# Designing a minibinder against a PilZ domain-containing protein

The target is a PilZ domain-containing protein from Sphingomonadales.

Target sequence, possibly one domain of the protein: MQDHHSLGAARRATRLKLFEPVLLRVQGLPVRAHLLDLSMTGALAHSDSPPQVGDHVVIEASALSVAGRVMWVRAKRFGVHFDLPLPQFTVDRVVRGD

Starting binder sequence: SLEEEIEEYIDQQFPGLGLEEEKEEFLEFVRRGAKGFDEEVKRELKRRVNRLKRLVISRGLADKLPSLTMLENVVLSFFEEVAAQ

Co-folded model of the target and the binder:
């Protein structure tokens, strides 16, 4: 049960502005990006060089490496659906900023 | 529980790899590491994941390498969460 999207970290409203630097790998090419939101099944991200819809990407940070497909792109923002879901504790750690 | 979450996650990563014995050995390692996380456990995690990476490459499954990198990160995060309790 994922209850944190609306109430997960109950104080998320003051922390909804997730802006976590990540490396995006698109066809092996590294691109700078930032996570804006994260769930077990996907992410909202931003890049000055966004990928294209349908691209298979890997989102990498020091404690996070997750593969997925780009579902939509609007300007410099894009949504990724993960190939396999993340565990809830992993999402919680990233959102907490640990 | 954290233990249920990590074991379910691990079970999701191995289908189709032909590495069922290796999965069971990895689960046993994770259960041991949860009881006493330290730098030795962290190094053993890296060694075991590197071995799994070599096995998937040798079987022509190199497209699974990102998922194994993620497995290492997720298990490390699990150990850190357990240790923080």
């Amino acid at each position: 049960m994922q209850d944190h999207h609306s109430l997960g970290a109950a104080r998320r409203a003051t922390r909804l502005k997730l802006f976590e630097p990540v490396l995006l790998r698109v066809q092996g090419l590294p691109v700078r990006a930032h996570l804006l939101d994260l769930s077990m099944t996907g992410a909202l991200a931003h890049s000055d060089s966004p990928p294209q819809v349908g691209d298979h990407v890997v989102i990498e940070a020091s404690a996070l490496s997750v593969a997925g497909r780009v579902m939509w792109v609007r300007a410099k923002r894009f949504g990724v659906h993960f190939d396999l879901p993340l565990p809830q504790f992993t999402v919680d750690r990233v959102v907490r900023g640990d | 529980s954290l233990e249920e979450e990590i074991e379910e996650y691990i079970d999701q990563q191995f289908p189709g790899l032909g590495l069922e014995e290796e999965k069971e050995e990895f689960l046993e390692f994770v259960r041991r590491g949860a009881k006493g996380f330290d730098e030795e456990v962290k190094r053993e995690l890296k060694r075991r994941v590197n071995r799994l990476k070599r096995l998937v490459i040798s079987r022509g499954l190199a497209d699974k390498l990102p998922s194994l990198t993620m497995l290492e990160n997720v298990v490390l995060s699990f150990f850190e969460e357990v240790a923080a309790q």

All structures and outcomes described here are computed predictions, not measurements.

## The target's Phe89 and the nearby strand

Trial 1. What would you expect the binder mutation p.Ile6Lys to do to the strength of binding, if anything?

Result: Weaken it, according to the prediction. Ile6, in the binder's first helix, rests against the target's Phe89, and with lysine there the binder cannot be placed with confidence. A charged side chain is probably a poor substitute in this hydrophobic contact. The starting sequence remains the best design so far.

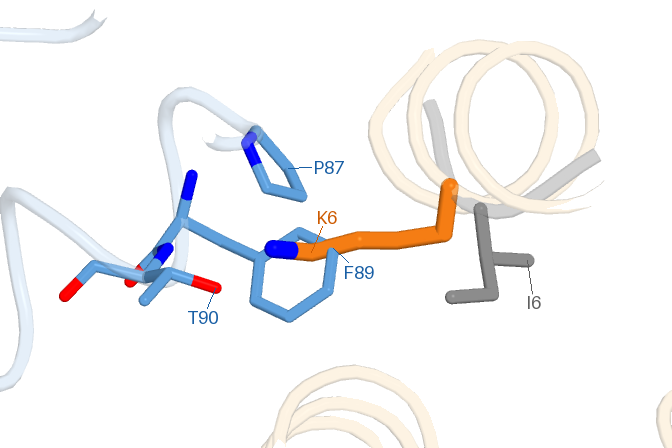
The p.Ile6Lys variant overlaid on the earlier pose, with the old side chain in gray, the new one in orange, and target Pro87, Phe89 and Thr90 in blue. Dashes in these pictures mark polar contacts in a single prediction; the text goes by what most predictions agree on, which may be fewer bonds.

Trial 2. Is it true that p.Val74Leu would leave binding unaffected?

Result: No, predicted binding drops, so valine stays. Val74, in the binder's fourth helix, fits against the target's Pro87 and Phe89, whereas the leucine variant has no reliable placement. Both residues are hydrophobic, which suggests that leucine's extra length or different branching is the problem.

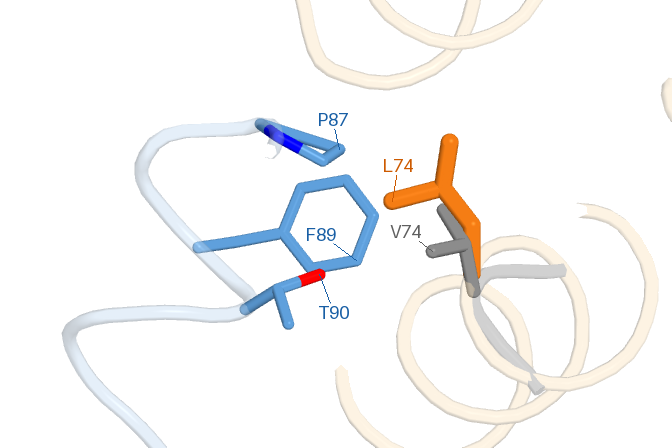
The p.Val74Leu variant overlaid on the earlier pose, beside target Pro87, Phe89 and Thr90.

Trial 3. Does p.Met70Asp favor binding or disfavor it?

Result: It disfavors binding in the model and is dropped. The binder's Met70 lies across the target's Ser65, Val66 and Leu86, and with aspartate the arrangement of the complex becomes uncertain. A short, charged side chain probably cannot cover this largely nonpolar patch as flexible methionine does.

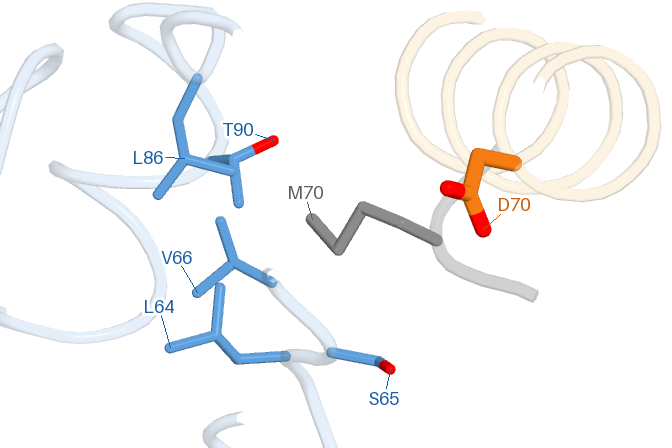
The p.Met70Asp mutation with target Leu64, Ser65, Val66, Leu86 and Thr90.

## The target loop at Pro85 and Pro87

Trial 4. Which verdict describes the consequence of p.Gln12Leu for binding?

Result: Improvement, as computed. The binder's Gln12 only grazes the target's Leu84 and Pro85, while leucine settles against Pro85. The nonpolar proline ring plausibly suits a hydrocarbon neighbor better than an amide. Leu12 becomes part of the best design so far.

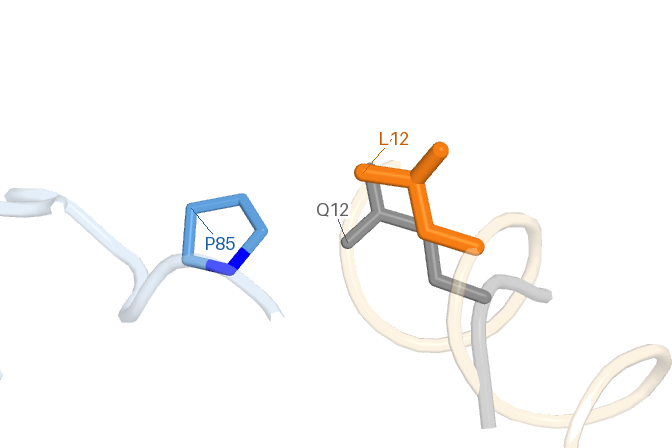
The p.Gln12Leu mutation beside target Pro85.

Trial 5. Does p.Tyr9Asp enhance affinity over the best design so far?

Result: No, predicted affinity is greatly diminished, and tyrosine is retained. The binder's Tyr9 leans on the target's Pro87, and no convincing complex emerges with aspartate. Aromatic rings pair well with proline, so the mutation probably removes a useful surface while bringing a charge to a nonpolar spot.

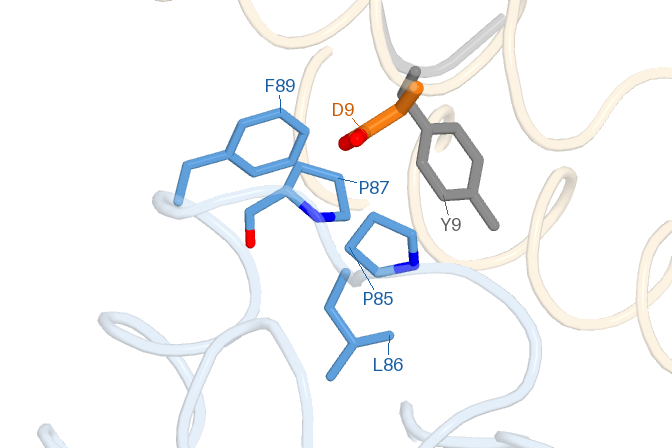
The p.Tyr9Asp variant overlaid on the earlier pose, with target Pro85, Leu86, Pro87 and Phe89.

## The binder's fourth helix and its surroundings

Trial 6. Which word fits binding after p.Pro66Ala: stronger or weaker?

Result: Weaker, by a large predicted margin, so the variant is set aside. The binder's Pro66 only brushes the target's Ser65, yet alanine leaves the binder without a dependable position. So small a contact does not explain the loss, although proline's restricted backbone might help shape this part of the binder.

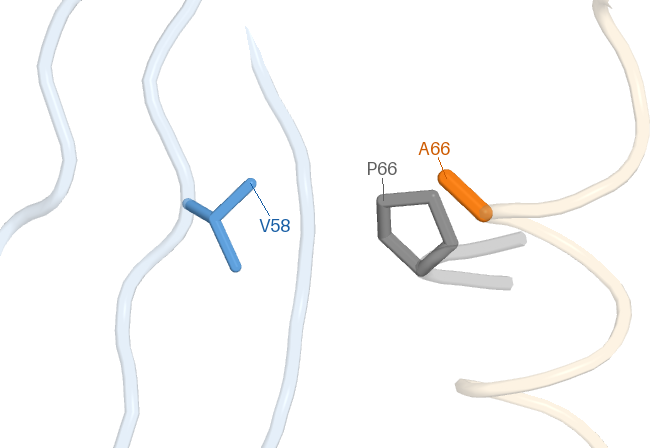
The p.Pro66Ala mutation near target Val58.

Trial 7. What would you expect p.Ile6Phe and p.Met70Leu together to do to binding?

Result: Weaken it sharply, the model says, and neither is kept. Beforehand, the binder's Ile6 meets the target's Phe89, and its Met70 meets the target's Leu64 and Ser65. Afterward, no contacts can be assigned reliably. Both mutations preserve hydrophobic character, which points to a mismatch of shape, but either could be responsible.

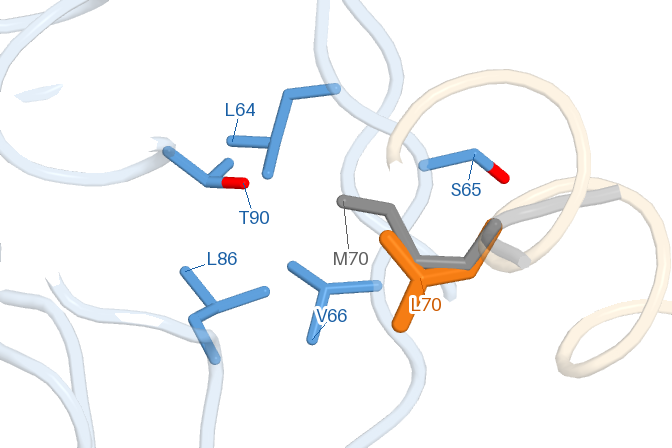
The p.Met70Leu mutation among target Leu64, Ser65, Val66, Leu86 and Thr90.

Trial 8. Is it true that p.Ser77Glu with p.Val82Glu would leave binding unchanged?

Result: No, computed binding falls steeply, and both are discarded. The binder's Ser77 touches the target's Arg93 and hydrogen-bonds to it, including through the backbone, while the binder's Val82 has no consistent partner. The variant cannot be positioned confidently. More acid around the binder's Glu80 and Glu81 may cause repulsion within the helix, though the two mutations' effects cannot be separated.

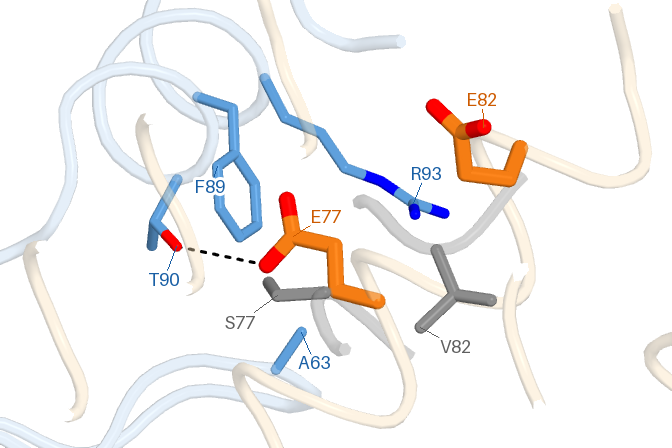
The p.Ser77Glu and p.Val82Glu mutations with target Ala63, Phe89, Thr90 and Arg93.

Trial 9. Does p.Glu81Ala work for binding or against it?

Result: Strongly against it in the prediction, so glutamate stays. The binder's Glu81 forms a salt bridge with the target's Arg96 but also sits near the target's negatively charged Asp98. Alanine can offer neither the attraction nor the repulsion, and its complex is poorly defined. The salt bridge appears to be worth more than the nearby like charge costs.

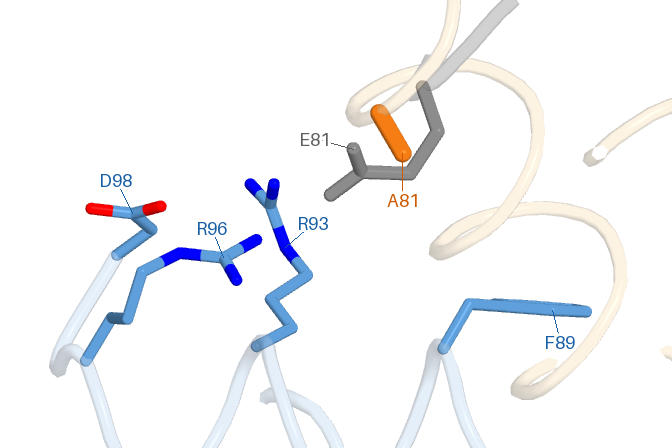
The p.Glu81Ala mutation with target Phe89, Arg93, Arg96 and Asp98.

## From the target's Leu84 to Arg93

Trial 10. What does combining p.Gly16Tyr with p.Pro66Ala mean for binding?

Result: Improvement, in the model. The binder's Gly16 makes no lasting contact, whereas tyrosine reaches the target's Leu84. The binder's Ala66, like the proline before it, just skims the target's Ser65. This variant differs from that of trial 6 only by Tyr16, so the tyrosine accounts for the turnaround, probably by covering more hydrophobic surface. Whether alanine helps in its company is unknown. Both mutations are carried forward.

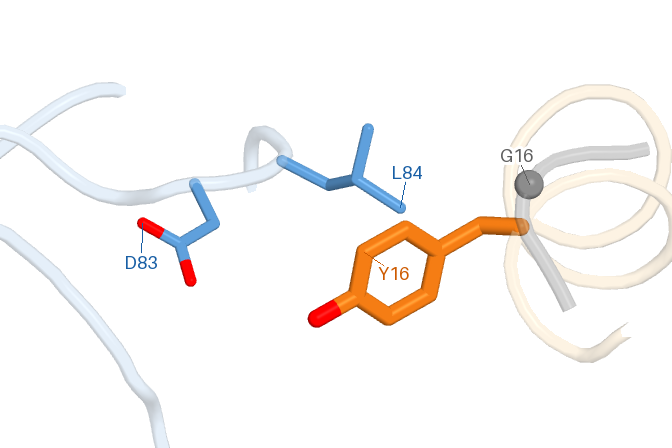
The p.Gly16Tyr mutation beside target Asp83 and Leu84.

Trial 11. Do p.Ile6Val and p.Val74Thr together give higher affinity than the best design so far?

Result: No, expected affinity is lower, and the pair is dropped. The binder's Val6 still meets the target's Phe89, and its Thr74 still meets the target's Pro87 and Phe89, so the contacts alone do not explain the decline. A smaller side chain at position 6 or a polar hydroxyl at position 74 could make the same contacts less favorable.

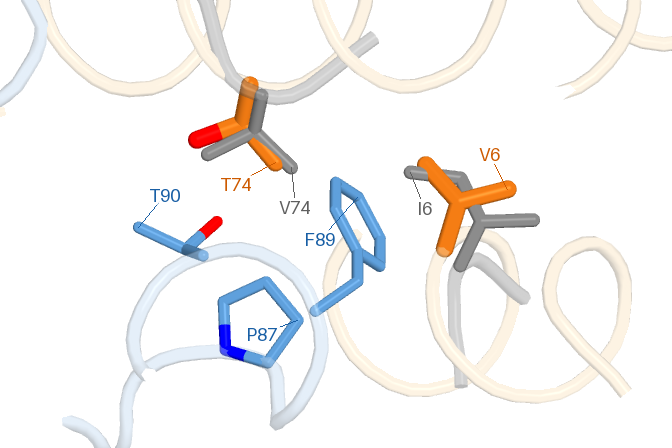
The p.Val74Thr and p.Ile6Val mutations with target Pro87, Phe89 and Thr90.

Trial 12. Is binding stronger or weaker with p.Ile6Met and p.Ser77Glu?

Result: Weaker, as predicted, so neither is adopted. The binder's Met6 hardly reaches the target's Phe89, where isoleucine sits snugly. The binder's Glu77 keeps serine's contacts with the target's Phe89 and Arg93, but trades the backbone hydrogen bond to Arg93 for a hydrogen bond to the target's Thr90. Either change could contribute, and the new bond is evidently not enough to compensate.

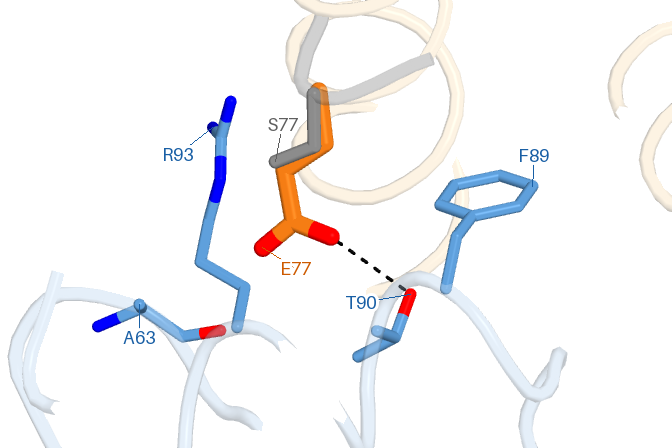
The p.Ser77Glu mutation with target Ala63, Phe89, Thr90 and Arg93.

Trial 13. What effect, if any, would you expect from p.Pro15Asp together with p.Val74Thr?

Result: Predicted binding weakens, and the best design so far is unchanged. Binder position 15 has no regular target contact with either residue, while Thr74 keeps the target's Pro87 but loses Phe89. Elsewhere, the binder's Met70 shifts from target Leu64 to Val66, and its Ser77 exchanges close packing with target Arg93 for a further hydrogen bond. Both threonine variants decline, hinting that position 74 prefers a nonpolar side chain, but neither tests threonine alone.

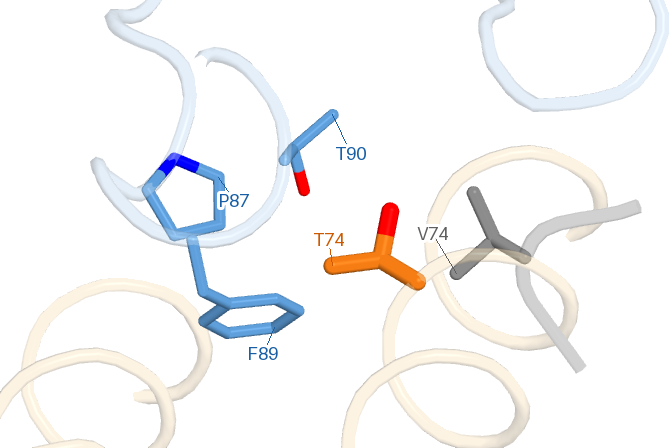
The p.Val74Thr mutation beside target Pro87, Phe89 and Thr90.

## The binder's first helix and its neighbors

Trial 14. Is it true that binding would be indifferent to p.Glu5His?

Result: No, modelled binding drops a long way, and histidine is rejected. The binder's Glu5 lies against the target's Gln88 and Phe89 and hydrogen-bonds to their backbone. With histidine, the binder finds no trustworthy position. These target residues begin a helix, where exposed backbone NH groups welcome a carboxylate, and histidine probably cannot reproduce that arrangement.

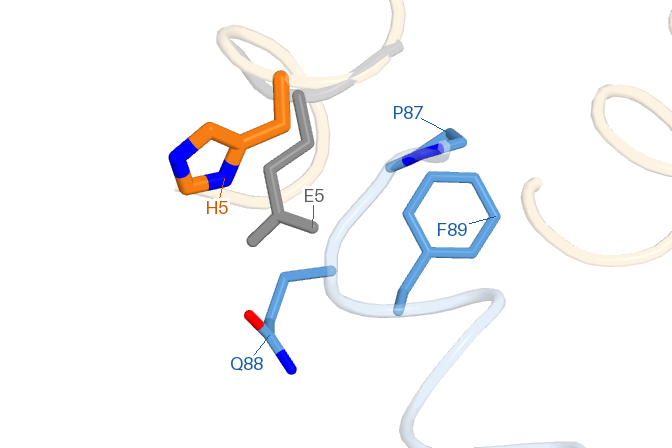
The p.Glu5His variant overlaid on the earlier pose, with target Pro87, Gln88 and Phe89.

Trial 15. Is p.Gln13Met favorable or unfavorable for binding?

Result: Favorable in the prediction, and Met13 joins the best design so far. Both glutamine and methionine contact the target's Leu84, but nonpolar methionine is plausibly the better partner. The binder's Thr69 and Asn73 also gain contacts with the target's Ser65 and Ala63, respectively, while its Leu12 loses the target's Pro85. Some of the benefit may therefore come from a wider adjustment of the interface.

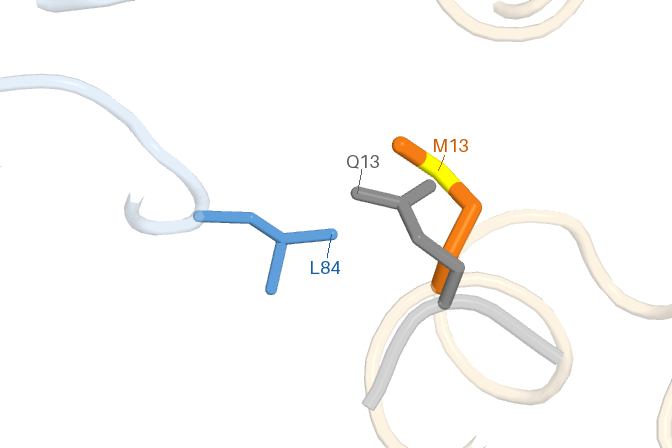
The p.Gln13Met mutation beside target Leu84.

Trial 16. What verdict sums up the effect of p.Leu2Phe plus p.Ser77Ala on binding?

Result: Improvement, by computation, and both are kept. The binder's Phe2 takes over leucine's contact with the target's Phe89. Its Ala77 stays against the target's Phe89 and Arg93, without serine's backbone hydrogen bond, and close packing with Arg93 passes from the binder's Glu80 to Glu81. Aromatic pairing or alanine's preference for helices could explain the gain, but neither mutation is tested alone.

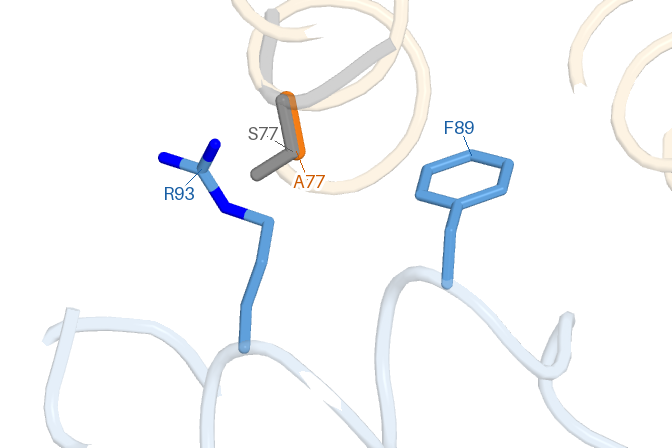
The p.Ser77Ala mutation with target Phe89 and Arg93.

Trial 17. Does the variant with p.Glu5Leu and p.Tyr9Phe show enhanced affinity over the best design so far?

Result: No, predicted affinity is much diminished, and neither mutation is kept. The binder's Glu5 bonds to the backbone of the target's Gln88 and Phe89, and its Tyr9 rests on the target's Pro87. The variant's placement is uncertain. Leucine's side chain cannot form those hydrogen bonds, which fits the loss seen with histidine, although removing the tyrosine hydroxyl may also matter.

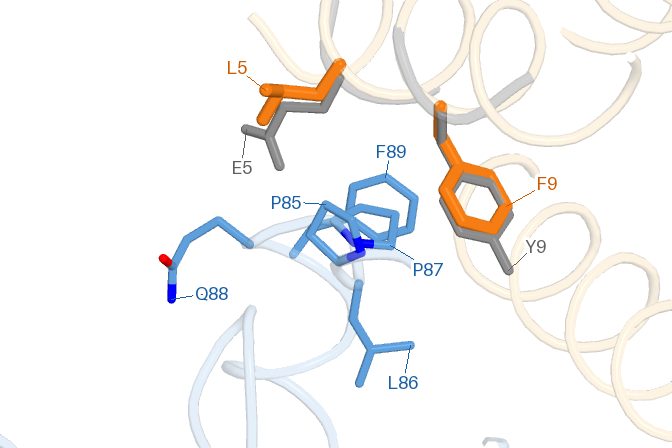
The p.Glu5Leu and p.Tyr9Phe variant overlaid on the earlier pose, with target Pro85, Leu86, Pro87, Gln88 and Phe89.

## The whole interface

The overall best design comes from trial 16 and carries p.Leu2Phe, p.Gln12Leu, p.Gln13Met, p.Gly16Tyr, p.Pro66Ala and p.Ser77Ala. It is predicted to bind far better than the starting design, with a confidently modelled interface.

Final binder sequence: SFEEEIEEYIDLMFPYLGLEEEKEEFLEFVRRGAKGFDEEVKRELKRRVNRLKRLVISRGLADKLASLTMLENVVLAFFEEVAAQ

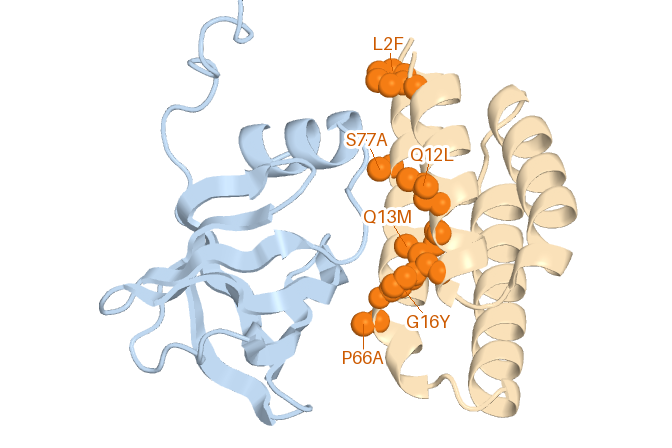
The final complex, with the target in pale blue, the binder in pale orange and side chains that differ from the start as orange spheres.

The predictions favor a closely fitted hydrophobic surface around the target's Pro87 and Phe89, supplied by the binder's Phe2, Ile6, Tyr9, Val74, Ala77 and Phe78. Alongside it, the binder's flexible Met70 covers the target's Leu64, Ser65 and Leu86. They also favor nonpolar or aromatic side chains at binder positions 12, 13 and 16, facing the target loop from Asp83 to Pro85. In the final model, the binder's Tyr16 adds a hydrogen bond to the target's Asp83, and its Ala66 touches the target's Val58 and makes a backbone hydrogen bond to Ser65.

Acidic side chains are favored where they have specific partners: binder Glu5 at the backbone of target Gln88 and Phe89, binder Glu80 at target Arg93, and binder Glu81 at target Arg93 and Arg96.

The predictions argue against giving up the binder's Glu5 or Glu81, placing lysine at position 6 or aspartate at 9 or 70, enlarging Val74 to leucine, and introducing Ala66 without Tyr16. Threonine at 74, glutamate at 77 and other hydrophobic residues at 6 also look unpromising, though they appear only in paired mutations.